User: The target is GTP-dependent dephospho-CoA kinase from Pyrobaculum arsenaticum: MTCYKLSRRRDLFAFPYPLTVWRDPPRSVEVVRDFVESYDIRHIYTVGDVVTRNFLEYGLAPTSVAVDEKTRRGIKVEGLGLYKRVIRVNNPPGYITEEAWAAVEEAVEGGVLIKVDGEEDMLSLAFIKLAPPRSVVAYGHYLGALVAIPVDWYRDSILRLFNYLEQCQQKA

The starting antibody Fv, numbered sequentially along each chain, is: VH: EVQLLESGGDLVQPGGSLRLSCAASGFTFSSYAMSWVRQAPGKGLEWVSAISGSGGRTNYADSVKGRFTISRDNSQNTLYLQMNSLRVEDTAVYICAKDWGYSYGYFDYWGQGTLVTVSS VL: DIQMTQSPSSLSASVGDRVTITCRASQGISSWLAWFQQKPGKAPKSLIYAASKLQSKVPTQFSGSGSGTDFTLTISSLQPEDFATYYCQQYYDYPYTFGGGTKVEIK

Backbone model:
Amino acid sequence: MTCYKLSRRRDLFAFPYPLTVWRDPPRSVEVVRDFVESYDIRHIYTVGDVVTRNFLEYGLAPTSVAVDEKTRRGIKVEGLGLYKRVIRVNNPPGYITEEAWAAVEEAVEGGVLIKVDGEEDMLSLAFIKLAPPRSVVAYGHYLGALVAIPVDWYRDSILRLFNYLEQCQQKA
Amino acid sequence: EVQLLESGGDLVQPGGSLRLSCAASGFTFSSYAMSWVRQAPGKGLEWVSAISGSGGRTNYADSVKGRFTISRDNSQNTLYLQMNSLRVEDTAVYICAKDWGYSYGYFDYWGQGTLVTVSS
Amino acid sequence: DIQMTQSPSSLSASVGDRVTITCRASQGISSWLAWFQQKPGKAPKSLIYAASKLQSKVPTQFSGSGSGTDFTLTISSLQPEDFATYYCQQYYDYPYTFGGGTKVEIK
């Protein structure tokens, strides 16, 4: 798995890709739940502490989760103890490191809590790339919306973002 | 700790009705699908029914469709199975099973079961 | 409905033996298959998910392999506590279905 870092066109990474839900929880979670039930989605991945807490609290258990545990308000995420496989990775801001790739590769099979030292937001791209069919990858938009990517419909479009990443140098 | 405790199994006559309950604890009940699985004496496992976390979607094995109704009360953390028009072949231990996720399909926790006997 | 054909239906083995149990799906189910262990009078216990991934706290003598239609559970060195009945289960589509079971007995 190749290390990547964000290089240019940062605006494209902030674009509110479909499905973007401009509602406060629990209503934001309810929209995704209706989609999950309607299209027989089998895997739900959350990236970020707030998204993960909202999904667990408002009735939509993720298959695997990635969190950094440095929430701005000291938000405690209840229910993480049900993820028996815990993987800790280092992932600097704007990166998808080799260890982050390896963690996501395991997590797409389910039951994994990834604890990120650094920032977890770029791991959403790794989930979108590696998730099996019938998956949704959910993360928070910086303007407060919930983004939920159904990979069967949007994987290829979102993966074009890799054109704006650089491969990382091998560390000594 | 996740716990699933079934109750309501009994001896009933063919054509009778019975309601099973499963009390759940140790997880956010409404976030997970739940299933009933049954096992006839000396036989293998048979999936019976599933319900989504919200209760908005249900699925049934063909052998019970139209006779059994799965439901849940998320305020009481309880799963139910209403069994009507019972037949001798419905005799089994009925086991409550927790889905690993909202709709993953793999069961990570199981109850001990409750015995339903249908005989004249 | 996806039929799961499990074999053998029973086997006799000694402690230390390598045991292989197979499960065949009537159509492709990708890797969406689980293995469960059940002892008499007890609830099933989860062993393997996603065809090959070991559930938390499951001993390493258990392993799973396969994808598509043909799947195998292997017990590399049978222990006294491994005498039980084993079931495969597909979770690809409703209705979810189990194999008929394999009873592993002491020789």
């Amino acid at each position: 798995m190749t290390c990547y870092k964000l290089s240019r066109r940062r605006d494209l990474f902030a674009f509110p890709y479909p499905l973007t839900v401009w509602r406060d929880p629990p209503r934001s979670v309810e929209v995704v739940r209706d989609f999950v039930e309607s299209y027989d989605i089998r895997h739900i991945y959350t990236v970020g502490d707030v998204v993960t807490r909202n999904f667990l609290e408002y009735g939509l258990a993720p298959t695997s989760v990635a969190v950094d545990e440095k929430t701005r308000r000291g938000i405690k995420v209840e229910g993480l103890g049900l993820y028996k496989r815990v993987i800790r990775v280092n992932n600097p801001p704007g990166y998808i490191t080799e260890e982050a790739w390896a963690a996501v590769e395991e997590a797409v099979e389910g039951g994994v809590l990834i604890k990120v030292d650094g920032e977890e937001d770029m791991l959403s791209l790794a989930f979108i790339k590696l998730a099996p069919p019938r998956s949704v990858v959910a993360y928070g938009h910086y303007l407060g919306a919930l983004v939920a990517i159904p990979v069967d419909w949007y994987r290829d479009s979102i993966l074009r973002l890799f054109n704006y990443l650089e491969q990382c140098q091998q560390k000594a | 700790e996740v716990q699933l405790l079934e109750s309501g199994g009994d001896l009933v006559q063919p054509g009778g009705s019975l309601r099973l309950s499963c009390a759940a604890s140790g997880f956010t009940f409404s976030s997970y699908a739940m299933s009933w699985v049954r096992q006839a004496p000396g036989k293998g496992l048979e999936w019976v029914s599933a319900i989504s976390g919200s209760g908005g979607r249900t699925n049934y094995a063909d052998s019970v469709k139209g006779r059994f109704t799965i439901s849940r009360d998320n305020s009481q953390n309880t799963l139910y199975l209403q069994m009507n028009s019972l037949r001798v072949e419905d005799t089994a231990v009925y086991i409550c099973a927790k889905d690993w996720g909202y709709s993953y399909g793999y069961f990570d926790y199981w109850g001990q079961g409750t015995l339903v006997t249908v005989s004249s | 409905d996806i039929q799961m054909t499990q074999s053998p239906s029973s086997l006799s083995a000694s402690v230390g033996d390598r045991v292989t149990i197979t499960c065949r799906a009537s159509q492709g189910i990708s890797s969406w298959l689980a293995w469960f262990q059940q002892k008499p009078g007890k609830a099933p216990k989860s062993l393997i998910y996603a065809a090959s991934k070991l559930q938390s706290k499951v001993p390493t003598q258990f392993s799973g392999s396969g994808s598509g239609t043909d799947f195998t559970l292997t017990i590399s060195s049978l222990q006294p506590e491994d005498f039980a009945t084993y079931y495969c289960q597909q979770y690809y589509d409703y209705p979810y279905t189990f194999g008929g079971g394999t009873k592993v007995e002491i020789k």

Every structure here is computed, and every verdict on binding comes from a prediction rather than a measurement.

With H: and L: marking the antibody's heavy and light chains, and target residues unprefixed, what does H:Ser103 to Tyr do?

Expert: The serine hydrogen-bonds to the backbone of Ile41. Replacing it is predicted to impair binding, so the starting Fv remains the template. The tyrosine bonds to Arg42 through its own backbone, while light-chain contacts with Arg134 and Glu109 disappear. These losses may outweigh a new salt bridge between H:Arg57 and Asp40.

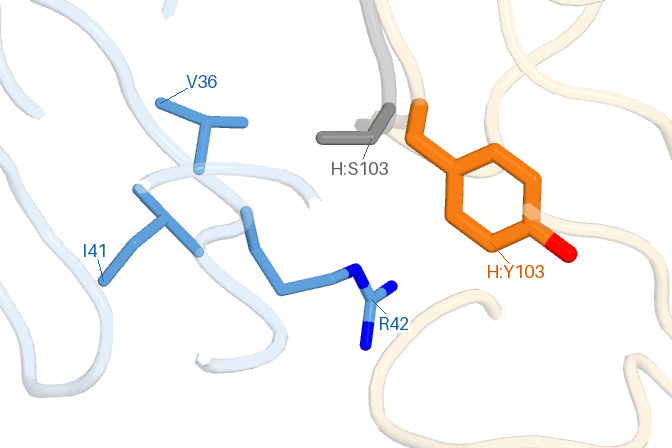
H:Ser103 to Tyr near Ile41 and Arg42, with the old side chain gray, the new one orange and target residues blue. Throughout, dashed lines are the polar contacts of just the one model drawn; the text follows the consensus of the predictions, so the two can differ.

User: What about H:Ser31 to Asn, H:Gly101 to Ala and H:Ser103 to Trp?

Expert: H:Ser31 bonds to the backbones of Leu56, Gly59 and Ala61, H:Gly101 grazes Ala61, and H:Ser103 bonds to Ile41. The combination is predicted to improve binding slightly and becomes the template. Asparagine adds a bond to the Leu60 backbone, alanine brushes Pro62 and Thr63, and tryptophan rests against Asp40 and hydrogen-bonds to it. The added polar contacts may help, though no single mutation can take the credit.

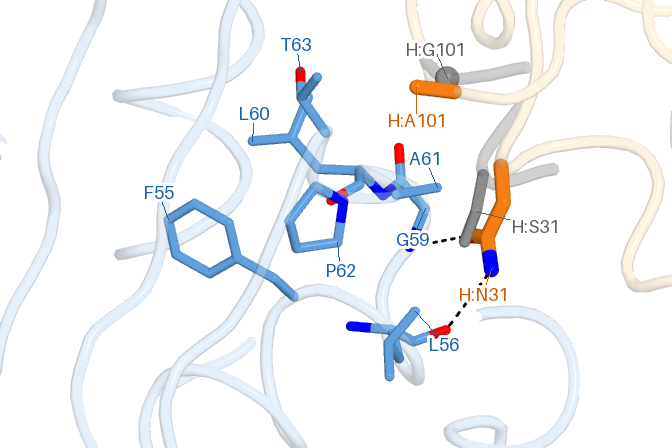
H:Ser31 to Asn and H:Gly101 to Ala beside Leu56 and the Gly59 to Thr63 loop.

User: And H:Ser54 to Lys with H:Trp103 to Val?

Expert: The serine hydrogen-bonds to Glu37, the tryptophan to Asp40. This pair is predicted to impair binding. Both bonds vanish, valine settles against Arg42, and lysine lands beside Arg33, where two positive charges probably repel each other.

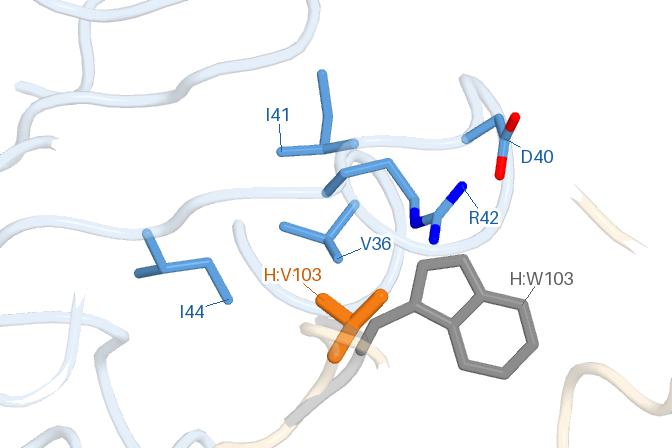
H:Trp103 to Val near Val36, Asp40 and Arg42.

User: How do L:Gln55 to Glu and L:Ser56 to Asp fare?

Expert: L:Gln55 has no stable contact, and L:Ser56 lies against Lys84. The mutations are predicted to improve binding, and both enter the template. Aspartate keeps the Lys84 contact and glutamate just reaches it. Since the contacts change so little, attraction between the two acids and the positive lysine is the likely explanation.

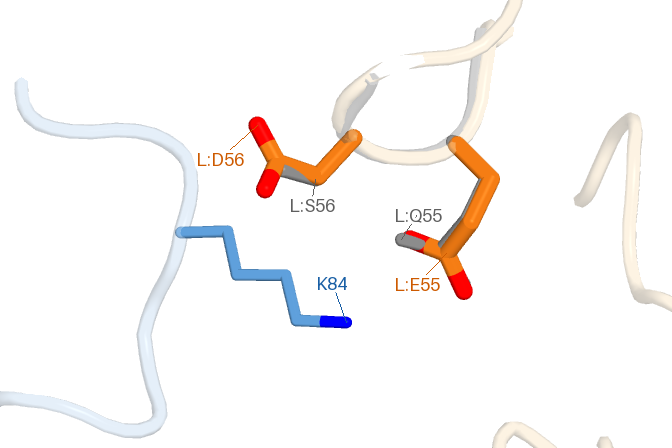
L:Gln55 to Glu and L:Ser56 to Asp beside Lys84.

User: What happens with H:Ser52 to Lys, H:Trp103 to Tyr, H:Tyr109 to Asp and L:Tyr94 to Glu?

Expert: The three heavy-chain residues hydrogen-bond to Glu37, Asp40 and Lys84 respectively, while L:Tyr94 skims Asp40 and Arg42. This design is predicted to impair binding severely. Lysine forms a salt bridge with Asp40, but the new tyrosine hardly reaches Arg42 and neither acid finds a steady partner. The salt bridge apparently cannot make up for the lost hydrogen bonds.

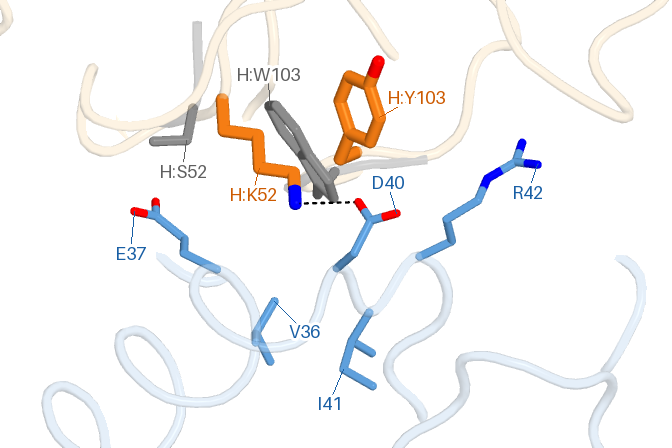
H:Ser52 to Lys and H:Trp103 to Tyr around Glu37, Asp40 and Arg42.

User: What about H:Tyr102 to Asn with L:Tyr91 to Ala?

Expert: H:Tyr102 sits between helix residues Arg33, Val36 and Glu37 and loop residues Gly59 to Ala61, hydrogen-bonding to Glu37 and Ala61. The L:Tyr91 backbone bonds to Arg42. Changing both is predicted to impair binding greatly. The complex has no reliable modelled arrangement, so new contacts cannot be described. Losing the ring that spans helix and loop is a plausible cause, although the light-chain mutation may contribute.

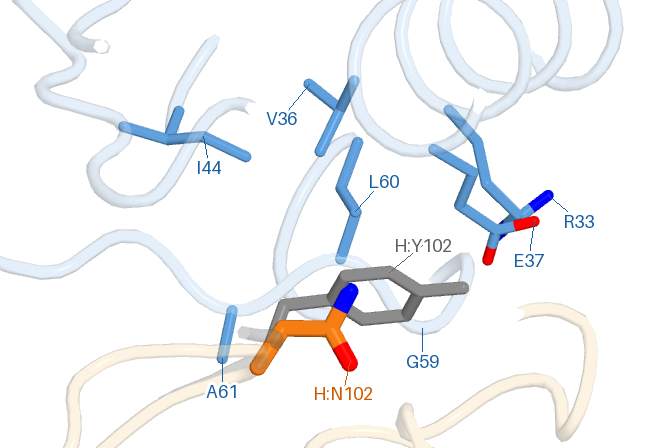
H:Tyr102 to Asn with Arg33, Val36, Glu37 and Gly59 to Ala61.

User: And H:Asn31 to Tyr with H:Ala101 to Met?

Expert: The asparagine bonds to the backbone at Leu56 and Gly59 to Ala61, and the alanine lightly touches Ala61 to Thr63. Binding is predicted to stay about the same, so the template stands. Tyrosine keeps the Leu56 bond and reaches Leu82, while methionine meets Thr63. The new packing may be offset by the lost hydrogen bonds and by H:Tyr32 leaving Ala61 and Leu82.

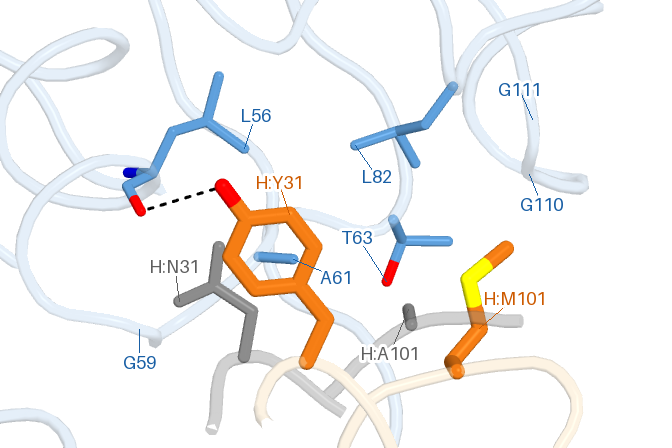
H:Asn31 to Tyr and H:Ala101 to Met near Leu56, Thr63 and Leu82.

User: What do H:Asn31 to Ser, H:Asp99 to Glu and H:Ala101 to Met do?

Expert: H:Asn31 and H:Ala101 have the contacts just described, and H:Asp99 has no lasting one. Together the mutations are predicted to impair binding sharply. Serine retains only contact with Gly59, methionine lies against Thr63, Leu82 and Tyr83, and glutamate finds no partner. Nearby, H:Tyr102 loses Val36 and H:Tyr104 loses His43. The longer acid might disturb the binder loop carrying them, but the contacts do not explain so large a change.

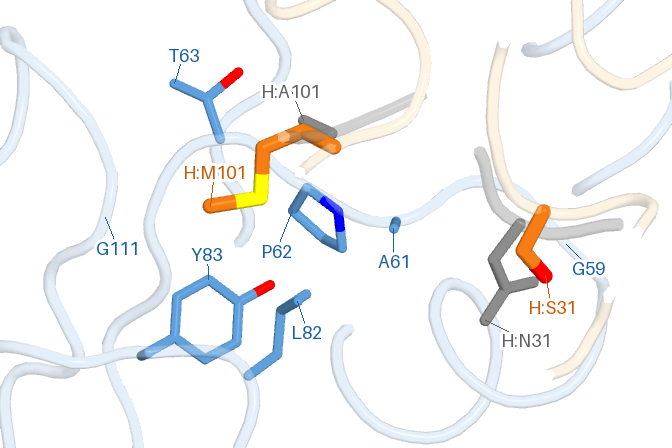
H:Asn31 to Ser and H:Ala101 to Met near Gly59, Thr63, Leu82 and Tyr83.

User: How about H:Asn31 to Ser, H:Asn59 to Tyr, H:Ala101 to Met, H:Trp103 to Phe and L:Ser30 to Arg?

Expert: H:Asn31 bonds to the backbone around Gly59, H:Ala101 grazes Ala61 to Thr63, and H:Trp103 bonds to Asp40. Neither H:Asn59 nor L:Ser30 steadily touches the target. This set is predicted to improve binding and becomes the template.

The antibody shifts on the target. H:Tyr59 now bonds to Asp40, H:Phe103 lies against Glu37 and Arg42, L:Arg30 forms a salt bridge with Glu109, and H:Trp100 gains Leu82 and Lys84. The serine and methionine touch the same residues as in the previous design, so the different outcome probably comes from the other three mutations, from keeping H:Asp99, or both.

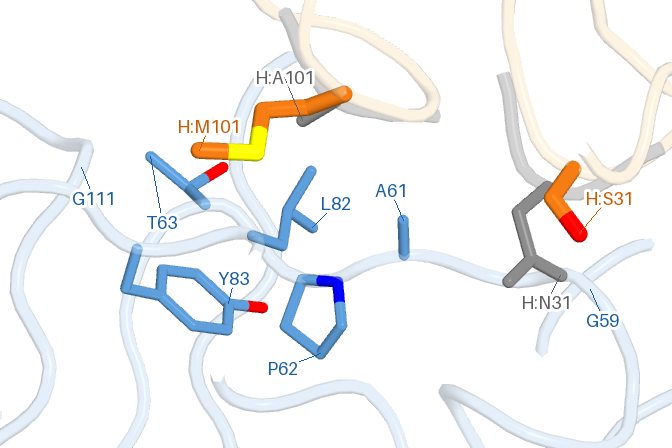
H:Asn31 to Ser and H:Ala101 to Met with Gly59, Thr63, Leu82 and Tyr83.

User: What follows from H:Met101 to Phe, L:Ser31 to Thr and L:Tyr92 to Glu?

Expert: The methionine contacts Thr63, Leu82 and Tyr83, the serine hydrogen-bonds to Glu109, and the tyrosine brushes Arg42. These changes are predicted to improve binding slightly, and all three are carried forward. Phenylalanine keeps methionine's partners and adds Pro62 and Gly111, while threonine only grazes Glu109 and glutamate only grazes Arg134. The broad ring plausibly fills the space between target loops better, though its effect is not isolated.

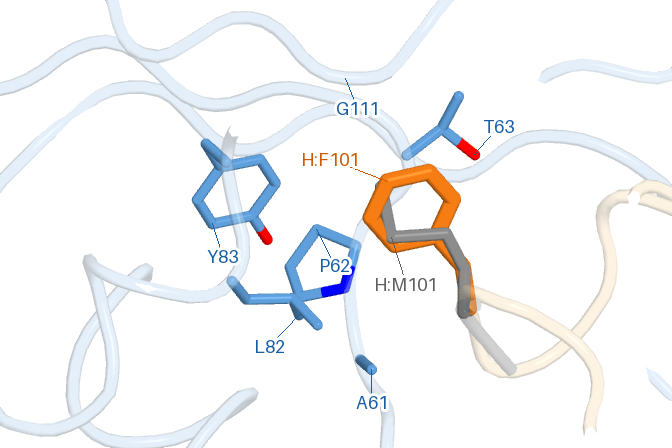
H:Met101 to Phe among Pro62, Thr63, Leu82, Tyr83 and Gly111.

User: And H:Ser31 to Asn, L:Thr31 to Ser and L:Glu92 to Asn?

Expert: H:Ser31 rests on Gly59, while L:Thr31 and L:Glu92 just reach Glu109 and Arg134 respectively. Predicted binding is essentially unchanged, and the template stays. H:Asn31 regains bonds to the Leu56 and Gly59 backbones, both light-chain contacts remain faint, and H:Tyr102 loses its packing against Ala61. Extra hydrogen bonds here seem to bring little net benefit.

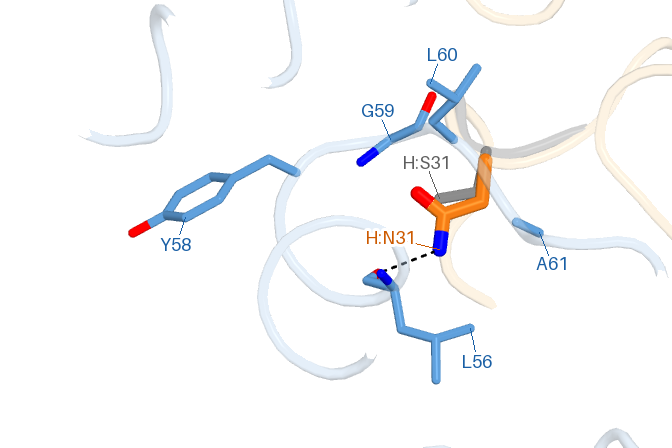
H:Ser31 to Asn beside Leu56, Gly59 and Leu60.

User: What does L:Thr31 to Ser do alone?

Expert: The threonine makes glancing contact with Glu109. The swap is predicted to leave binding much as it is and is not kept. Serine hydrogen-bonds to Glu109, while H:Tyr102 again loses packing against Ala61. Either small hydroxyl side chain appears acceptable.

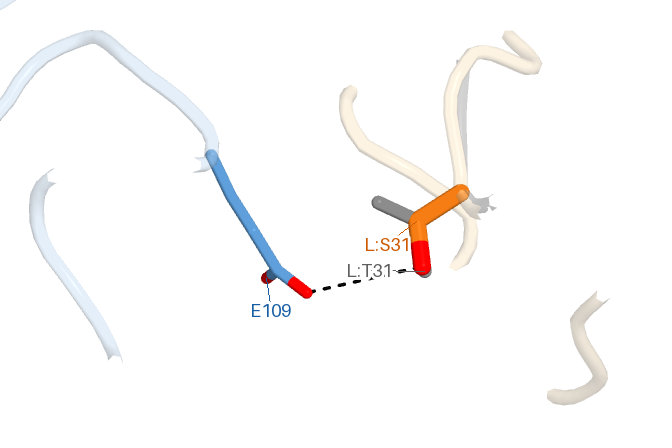
L:Thr31 to Ser beside Glu109.

User: What about H:Tyr104 to Trp, L:Thr31 to Ser and L:Glu92 to Asp?

Expert: H:Tyr104 nestles among His43, Thr63, Glu109 and Gly110 and bonds to the Glu109 backbone. The light-chain residues skim Glu109 and Arg134. This design is predicted to impair binding. Tryptophan bonds to His43 but loses Glu109, which the serine only brushes. Aspartate gains a salt bridge with Arg134 and bonds through its backbone to Arg42 and Arg134. Losing the tyrosine's bond, along with neighbouring packing against Leu82 and Val36, may cost more than these gains return.

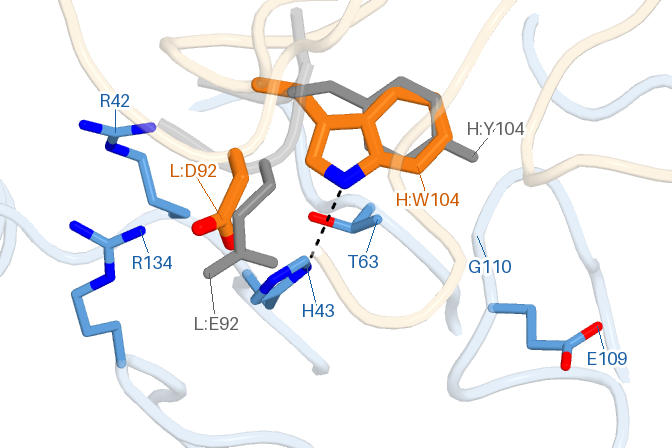
H:Tyr104 to Trp and L:Glu92 to Asp near Arg42, His43, Glu109 and Arg134.

User: How does L:Thr31 to Ser fare with L:Ala50 to Tyr?

Expert: Both existing residues lightly touch Glu109. The pair is predicted to impair binding slightly. Tyrosine presses against Glu109, serine loses steady contact, and packing is lost between L:Arg30 and Pro132 and between H:Tyr102 and Ala61. Because the serine alone is neutral, the bulky tyrosine is the likelier cause.

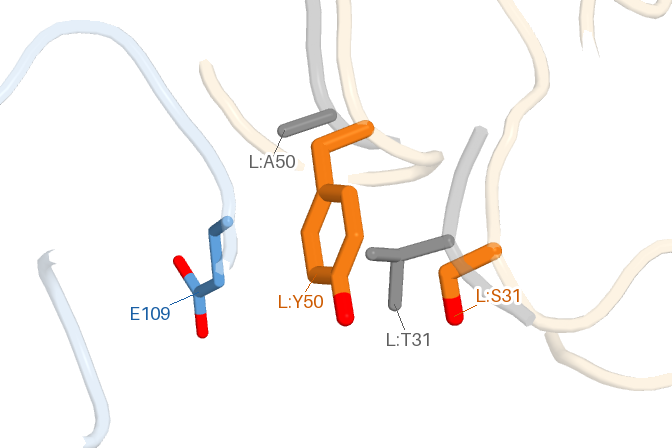
L:Ala50 to Tyr and L:Thr31 to Ser around Glu109.

User: Which design comes out best overall?

Expert: It is the template that introduces H:Phe101: VH: EVQLLESGGDLVQPGGSLRLSCAASGFTFSSYAMSWVRQAPGKGLEWVSAISGSGGRTYYADSVKGRFTISRDNSQNTLYLQMNSLRVEDTAVYICAKDWFYFYGYFDYWGQGTLVTVSS VL: DIQMTQSPSSLSASVGDRVTITCRASQGIRTWLAWFQQKPGKAPKSLIYAASKLEDKVPTQFSGSGSGTDFTLTISSLQPEDFATYYCQQYEDYPYTFGGGTKVEIK

It carries H:Asn59 to Tyr, H:Gly101 to Phe, H:Ser103 to Phe, L:Ser30 to Arg, L:Ser31 to Thr, L:Gln55 to Glu, L:Ser56 to Asp and L:Tyr92 to Glu. Together these are predicted to improve binding greatly over the start, with a confidently modelled interface.

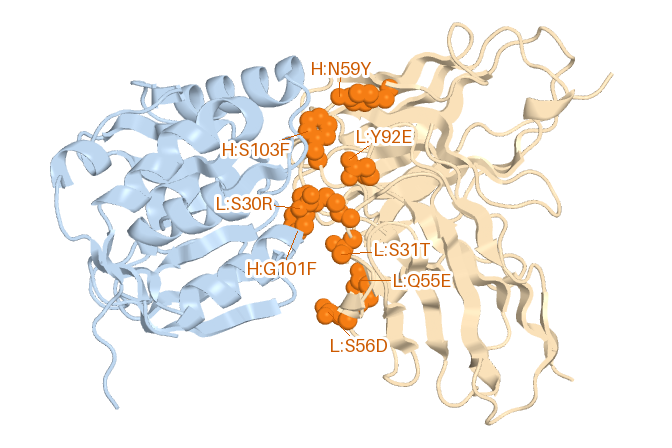
The final complex, with the target pale blue, the binder pale orange and side chains that differ from the start as orange spheres.

User: What does this target want from a binder?

Expert: The predictions favor an aromatic run in the heavy chain: H:Trp100 against Leu82 and Lys84, H:Phe101 among Pro62, Thr63, Leu82 and Tyr83, H:Tyr102 between Glu37 and the Gly59 loop, H:Phe103 against Val36, Glu37 and Arg42, and H:Tyr104 between His43 and Glu109. Around it, they favor small hydroxyl groups at H:52 and H:54 for Glu37, and complementary charges: acids at L:55 and L:56 for Lys84, L:Asp93 for Arg134, and L:Lys53 for Glu106 and Glu109. H:31 and L:31 appear more tolerant.

They disfavor designs that replace H:Tyr102 or H:Tyr104, put lysine at H:52 or H:54, lengthen H:Asp99 or add bulk at L:50. Most of these mutations occur in groups, so their individual effects remain inferences.